The target is a bacterial acylphosphatase.

Target sequence: MKGVHLRIGGKVQGVFFRAFTRDLANSLGICGFVQNEPDGSVTVEAEGPAERIQSFIEGLRTGPPRAKVMTFALEEQPEKGYVGFELRR

Starting nanobody, numbered sequentially along the chain: QVQLVESGGGLVQAGGSLRLSCAASGLLLDEYTSGWFRQAPGKEREFVAAIFRNGITAYADSVKGRFTISRDNSKNTQYLQMNSLKPEDTAVYYCAARDVSSSGSRSNKAYWGQGTQVTVSS

The two are predicted to dock like this:
């Protein structure tokens, strides 16, 4: 099991990034959340099996078609015990 | 020169099946995150399915259980098997490959096919 905290910047709000992230997480069995931030970035916290987390990160670096991922900050973190994957705000 | 060429689209009755193919040249698909997106008239292009470099697959909720993505590395081709098709699956389907390497490749470099029309009649 692996937990990560992501802060993703660029053209990532108003481009269906959160919906894309939720669909990807649900398909991969990832728990956590995705949230828009006031500065235009997106925060993602995710936990799951290490190989699934690696694929999830790979997918988020791609993003949905209209997104432009320009910055991608990743920090490992301990599991927080999320249940399901929540699309916040 | 990179090319992604889709084929296999067409008209099908609801409940039917289609298999889309995407043949790649100028890149090796198993070195990229690749997959399918679709765009219905008047809507944004949306995620359908992906196959990652390690072979793990992911699907949009709307197609999970009905669609299956696969990759044949010996033919440098990826496929989308679409079963139990519904009228709401009507769209242009695009093959995509994106370089997600951490070793100096640009994270936004993506290659797209020209698209293949899928029309599902009721």
């Amino acid at each position: 099991m692996k937990g990560v905290h992501l802060r993703i910047g660029g053209k990532v709000q108003g481009v269906f990034f959160r919906a894309f992230t939720r669909d990807l997480a649900n398909s991969l069995g990832i728990c956590g959340f995705v949230q828009n931030e006031p500065d235009g970035s997106v925060t993602v916290e995710a936990e799951g099996p290490a190989e699934r987390i690696q694929s999830f990160i790979e997918g988020l670096r791609t993003g949905p078609p209209r997104a432009k991922v320009m910055t991608f900050a990743l920090e490992e973190q301990p599991e927080k015990g999320y249940v399901g994957f929540e699309l916040r705000r | 020169q990179v090319q992604l060429v889709e084929s296999g689209g067409g008209l099908v009755q609801a409940g039917g099946s289609l298999r889309l193919s995407c043949a790649a040249s100028g890149l090796l698909l198993d070195e990229y995150t690749s997959g399918w997106f679709r765009q219905a008239p008047g809507k944004e292009r949306e995620f359908v399915a992906a196959i990652f470099r390690n072979g793990i697959t992911a699907y949009a909720d709307s197609v999970k259980g009905r669609f299956t993505i696969s990759r044949d590395n010996s033919k440098n081709t990826q496929y989308l098997q679409m079963n139990s098709l519904k009228p709401e699956d009507t769209a242009v389907y695009y093959c995509a490959a994106r370089d997600v390497s951490s070793s100096g490749s640009r994270s936004n470099k993506a290659y797209w096919g020209q698209g293949t029309q899928v029309t599902v009649s009721s």

Every structure here is computed, and every outcome comes from a model's assessment of the predicted interface rather than from measurement.

The first mutant combines F52Y and N108R. The binder's Phe52, in CDR2, rests against target Leu24, Leu28, Ser55 and Glu58, while Asn108 in CDR3 hydrogen-bonds to the backbone of target Val69. Predicted binding is much weaker, and the model finds no reliable placement for the nanobody. A hydroxyl may fit poorly beside the leucines, but the arginine could equally be responsible.

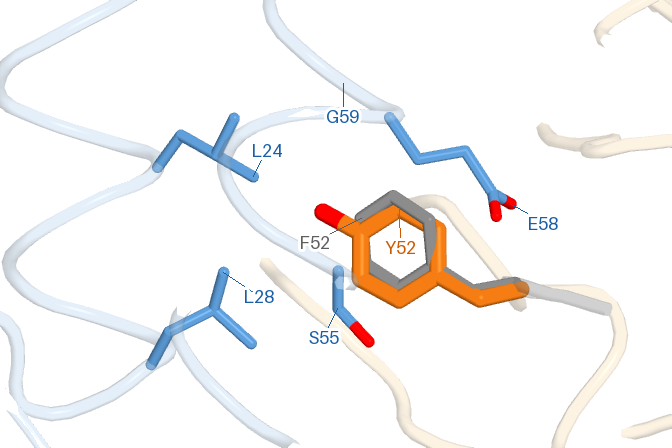
F52Y laid onto the earlier pose near target Leu24, Leu28, Ser55 and Glu58, with the old side chain gray, the new one orange and the target blue. Only one of the repeated predictions is pictured each time, with dashes for its possible hydrogen bonds; a bond that most other predictions lack is treated as absent in the text.

F52H changes the same leucine-facing ring on its own. The mutant scores far below the starting design and has no dependable bound structure. Histidine is smaller and more polar than phenylalanine, so this patch probably needs a nonpolar cover.

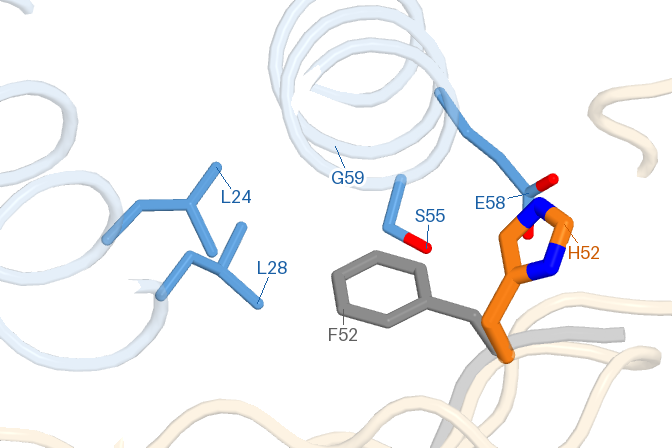
F52H laid onto the earlier pose near target Leu24, Leu28, Ser55 and Glu58.

A58Y and R98L alter CDR2's Ala58, which touches target Leu28, and CDR3's Arg98, which lies against target Thr62 and hydrogen-bonds to its backbone. The pair is predicted to be very damaging, leaving the complex uncertain. Tyrosine may be too large for the alanine's space, and leucine cannot make the arginine's hydrogen bond.

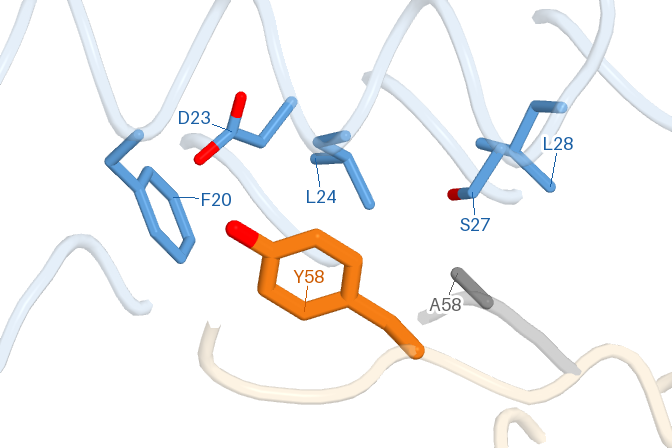
A58Y beside target Phe20, Asp23, Leu24, Ser27 and Leu28.

F52T, A58H and R98L together replace both binder residues touching target Leu28, along with the arginine at target Thr62. The calculation strongly disfavors this mutant and cannot settle on a binding mode. Lost nonpolar surface, crowding and a missing hydrogen bond are all plausible causes.

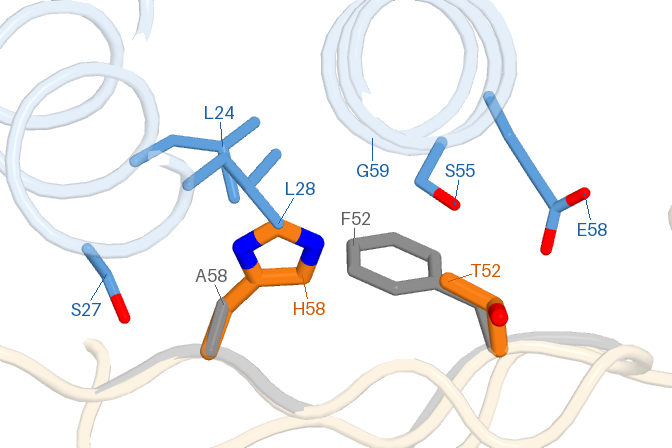
F52T and A58H laid onto the earlier pose near target Leu24, Ser27, Leu28 and Ser55.

I56W replaces a CDR2 isoleucine lying against target Glu51 and Arg52, while N108E changes the asparagine bonded to target Val69. The result is a far poorer predicted binder with no trustworthy placement. The indole may be too bulky, or the glutamate, which cannot donate a hydrogen bond, may be unwelcome near the target backbone.

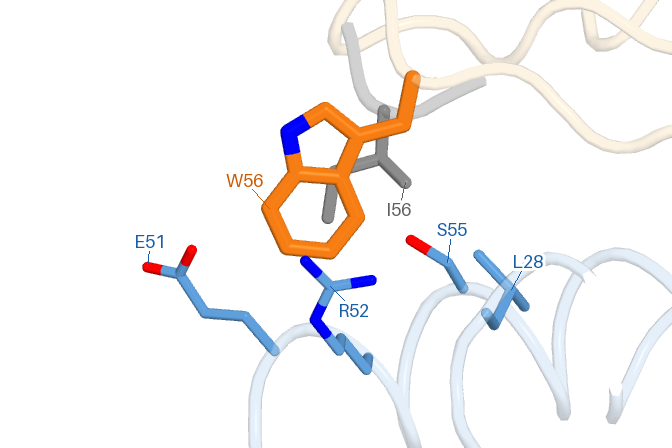
I56W beside target Leu28, Glu51, Arg52 and Ser55.

S107P changes a CDR3 serine that only grazes target Val69. Predicted binding is much stronger, and this mutant becomes the working design. Pro107 nestles against target Lys68 and Met70, and the binder's Ile56 gains contact with target Ser55. The ring probably both supplies a nonpolar surface for those long side chains and stiffens the loop.

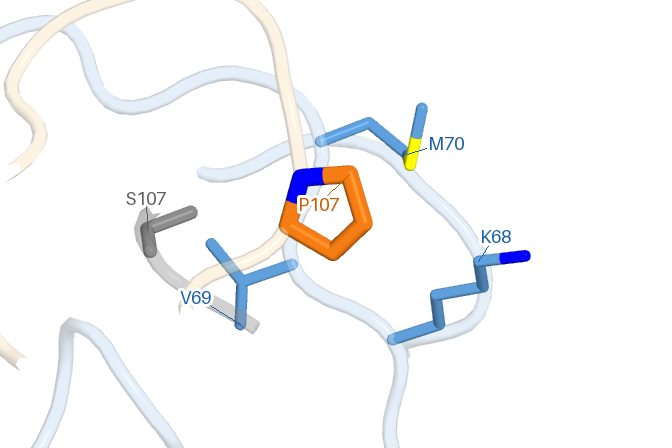
S107P beside target Lys68, Val69 and Met70, with the old binder laid onto the new pose.

T33I and A58L come next. Thr33 in CDR1 touches and hydrogen-bonds to target Glu58, and the binder's Ala58 meets target Leu28. This mutant falls far below the working design in the calculation, without a credible complex. Isoleucine gives up a hydrogen bond and leucine adds bulk, and their effects cannot be separated here.

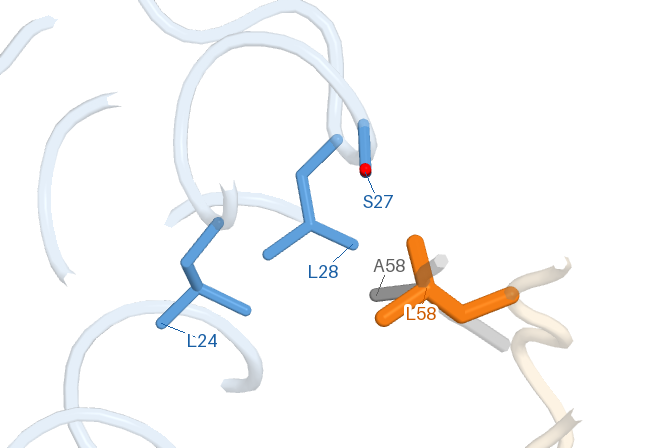
A58L beside target Leu24, Ser27 and Leu28.

I56G, V100G and P107L change the binder's contacts with target Glu51, Arg52 and Ser55, with Glu58, and with Lys68 and Met70, respectively. Together they are predicted to be severely damaging, and the nanobody's position becomes uncertain. The glycines remove side-chain surface, and all three mutations could loosen the loops.

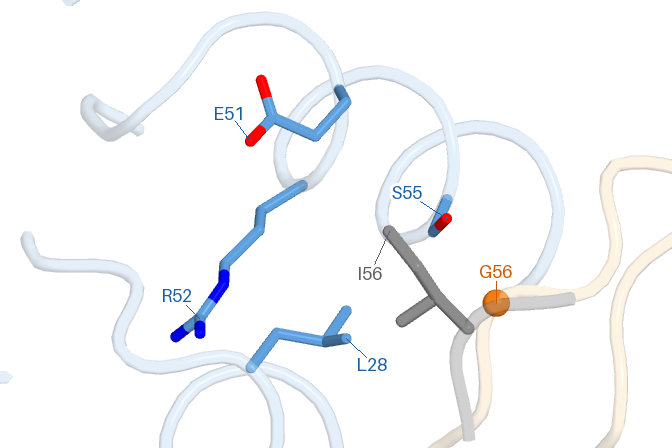
I56G beside target Leu28, Glu51, Arg52 and Ser55.

P107D alone replaces the proline beside target Lys68 and Met70. It is heavily disfavored by the calculation. Asp107 makes no lasting contact despite the nearby lysine, while binder Thr33 loses its packing with target Glu58 and binder Ile56 with target Ser55. The site seems to value proline's shape and nonpolar ring over a complementary charge.

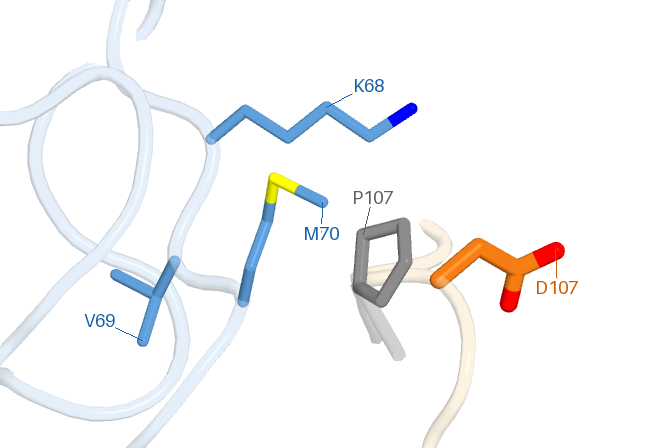
P107D beside target Lys68, Val69 and Met70.

S101Q lengthens a CDR3 residue that has no consistent contact with the target. It is predicted to be tolerated, with no real gain, and is not kept. Gln101 also stays clear of the target, which likely explains the indifference, although framework Glu44 no longer lies as closely against target Arg66.

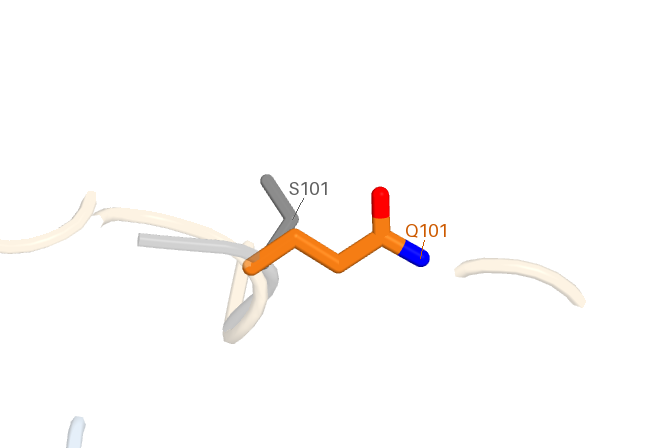
S101Q, with no target residue close enough to be drawn.

A58M changes only the binder alanine touching target Leu28. Predicted binding is far weaker, with no convincing docked structure. Even a flexible nonpolar chain is disfavored, which suggests a lack of room and fits the earlier mutants carrying tyrosine, histidine or leucine here.

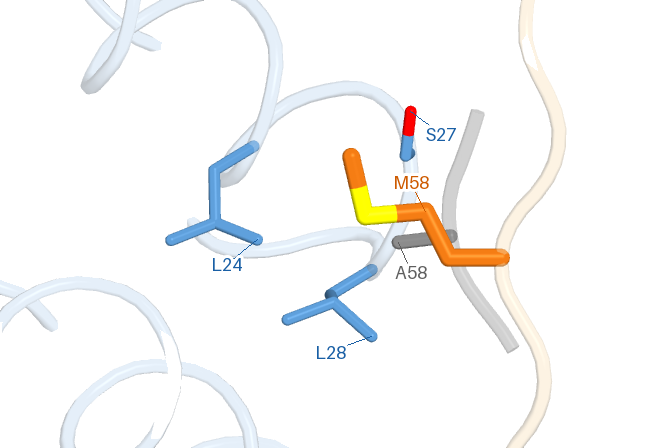
A58M beside target Leu24, Ser27 and Leu28.

I56L and S102F modify the isoleucine against target Glu51, Arg52 and Ser55 and a CDR3 serine with no regular partner. This is a better predicted binder and becomes the working design. Leu56 keeps those contacts and also reaches target Leu28, while Phe102 brushes target Arg61. Binder Ala58 shifts from target Leu28 to Leu24, which binder Phe52 no longer touches. Leucine's different branching may cover the nonpolar patch better, though the phenylalanine may contribute too.

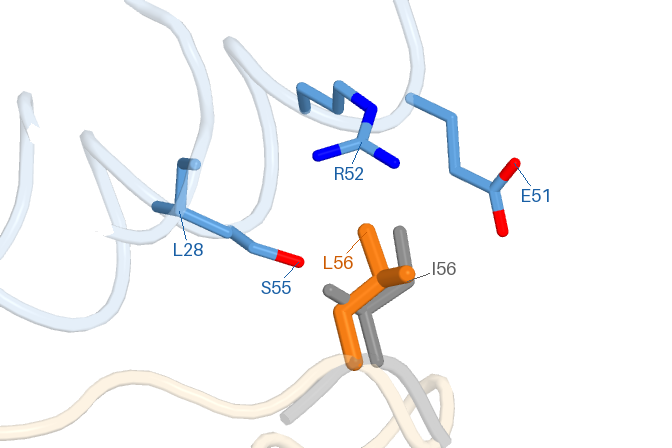
I56L beside target Leu28, Glu51, Arg52 and Ser55.

R53I and R98L remove two binder arginines. Arg53 in CDR2 lies against target Glu58, forming a salt bridge and a backbone hydrogen bond with it, and Arg98 now bonds to the backbone of target Thr62 and Gly63. The mutant scores far below the working design and cannot be placed with confidence. Neither nonpolar replacement can reproduce an arginine's polar interactions, which probably explains the drop.

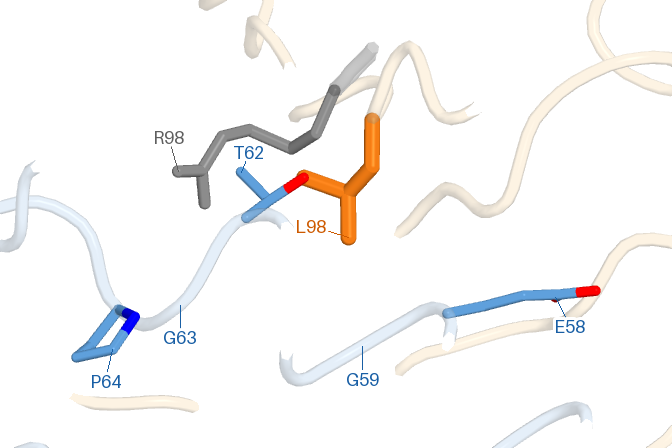
R98L beside target Glu58, Gly59, Thr62, Gly63 and Pro64.

V100E, F102Y and N108Y all fall in CDR3, where Val100 meets target Glu58, Phe102 skims target Arg61, and Asn108 now bonds to the Arg61 backbone. The calculation strongly disfavors the combination and yields no reliable complex. Repulsion between the new Glu100 and target Glu58 is one likely cause, though either tyrosine could add to it.

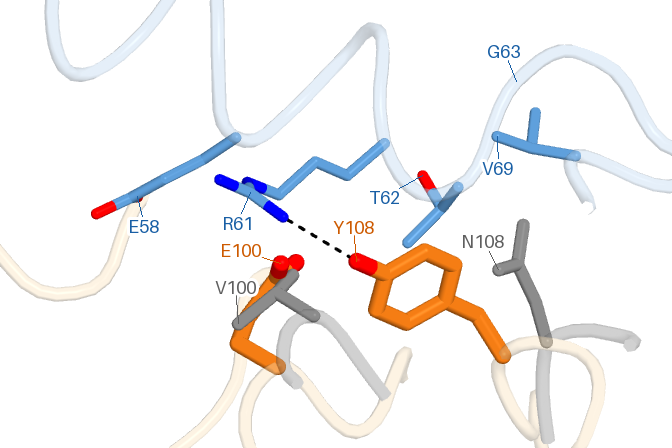
N108Y and V100E near target Glu58, Arg61, Thr62 and Val69.

F52T, L56H and S103Y replace the binder's two contacts with target Leu28 and Ser55, plus a CDR3 serine that has no stable contact. Predicted binding is much weaker, and the binding mode is unresolved. More polar residues over the leucine patch are a plausible cause, consistent with F52H.

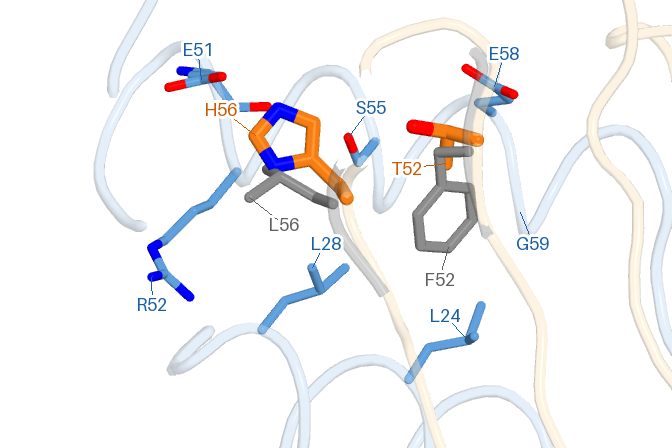
L56H and F52T laid onto the earlier pose near target Leu28, Glu51, Arg52 and Ser55.

F102Y and R106G alter two light CDR3 contacts, Phe102 with target Arg61 and Arg106 with target Val69 and Met70. This mutant is a much poorer predicted binder. Tyr102 just reaches target Arg61 and Phe72, and Gly106 forms a backbone-to-backbone hydrogen bond with target Met70. However, binder Asn108 loses its bond to target Arg61, and binder Thr33 and Leu56 lose packing with target Glu58 and Ser55. A shift in the loop may unsettle the wider interface, but neither mutation is isolated.

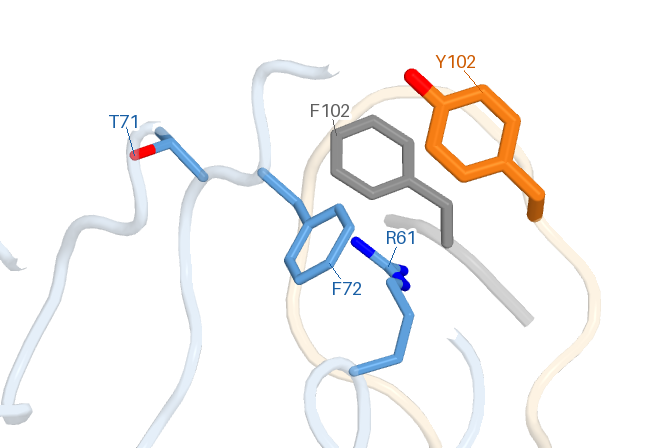
F102Y beside target Arg61, Thr71 and Phe72.

T33L, Y59W and R106G change the threonine bonded to target Glu58, a CDR2 tyrosine whose backbone bonds to target Ser27, and the arginine skirting target Val69 and Met70. The set is predicted to be advantageous and is carried into the working design. Leu33 rests on target Thr62, Trp59 keeps the backbone bond and adds packing against Ser27, and the Gly106 backbone bonds to target Arg61. Binder Asn108 engages Arg61 more fully, and binder Asn54 gains a bond to target Glu51. These gains seem to outweigh reduced contact of binder Phe52 and Arg53 with target Glu58, though the salt bridge survives. No single mutation can be credited, but glycine at 106 is evidently not damaging in every setting.

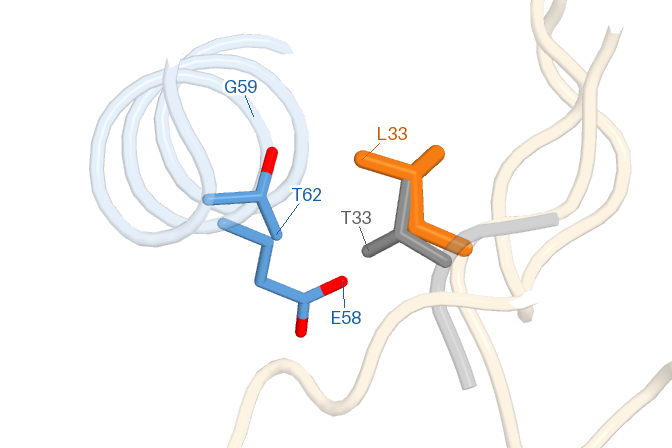
T33L beside target Glu58, Gly59 and Thr62.

A58S and F102M change the binder alanine on target Leu24 and the phenylalanine that now lies against target Arg61 and Phe72. Predicted binding is essentially unchanged, so the working design stays. Ser58 lightly touches target Leu24, Ser27 and Leu28, and Met102 spreads across target Ile57, Glu58, Arg61 and Phe72. The binder's Ser101 backbone gains a bond to target Arg61, while Asn54 loses its bond to target Glu51. Serine is probably small enough to fit, and methionine preserves a nonpolar surface.

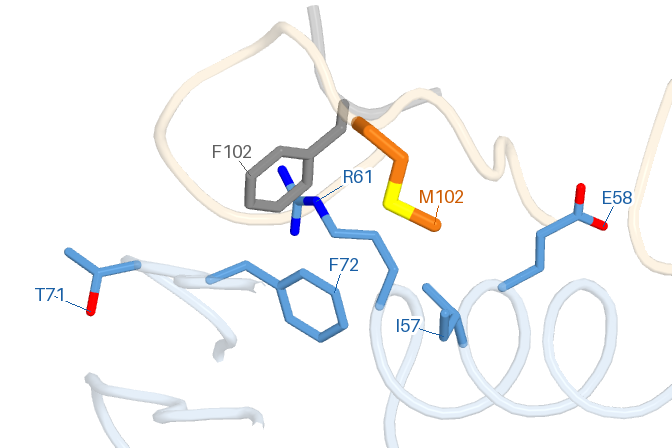
F102M beside target Ile57, Glu58, Arg61 and Phe72.

R53N and S101R replace the arginine paired with target Glu58 and a serine now at the edge of target Arg61. The calculation puts this mutant far below the working design. Asn53 hardly reaches Glu58, and Arg101 finds no steady partner. Binder Arg45 also loses contact with target Pro65, as do binder Phe47 and Ala58 with target Leu24. The missing salt bridge is a likely cause, although a new positive charge near target Arg61 may also matter.

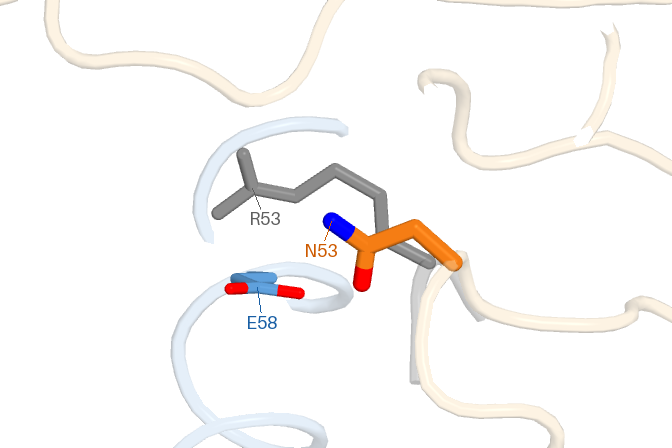
R53N beside target Glu58.

The best design overall carries T33L, I56L, Y59W, S102F, R106G and S107P. It is a far better predicted binder than the starting nanobody, with a confidently modelled interface.

Its sequence is: QVQLVESGGGLVQAGGSLRLSCAASGLLLDEYLSGWFRQAPGKEREFVAAIFRNGLTAWADSVKGRFTISRDNSKNTQYLQMNSLKPEDTAVYYCAARDVSFSGSGPNKAYWGQGTQVTVSS

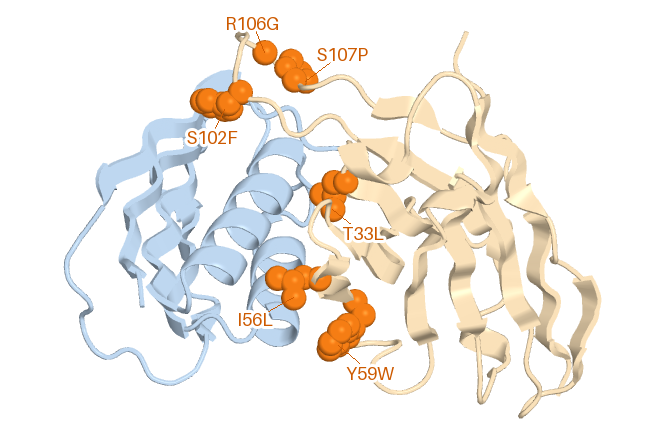
The final complex, with the target pale blue, the binder pale orange and the side chains that differ from the start as orange spheres.

The predictions favor a close nonpolar fit over target Phe20, Leu24 and Leu28, provided by binder Phe47, Phe52, Leu56 and a small residue at 58, alanine or possibly serine. They also favor proline at 107 against target Lys68 and Met70, the only gain traced to a single mutation. Leu33 at target Thr62, Trp59 at Ser27, and Gly106 and phenylalanine or methionine at 102 near Arg61 are supported only in combination with other changes.

The favored designs keep binder Arg53 paired with target Glu58, Arg98 at the Thr62 and Gly63 backbone, Asn54 at Ser55 and Asn108 near Arg61. Binder Phe37, Arg45 and Trp112 surround target Pro65, and Glu44 pairs with target Arg66, but these framework positions are untested. The clearest things to avoid are histidine at 52, a long side chain at 58 and aspartate at 107. Replacing Arg53, Arg98, Val100 or Asn108 is also disfavored, though that evidence comes entirely from mutants with several changes.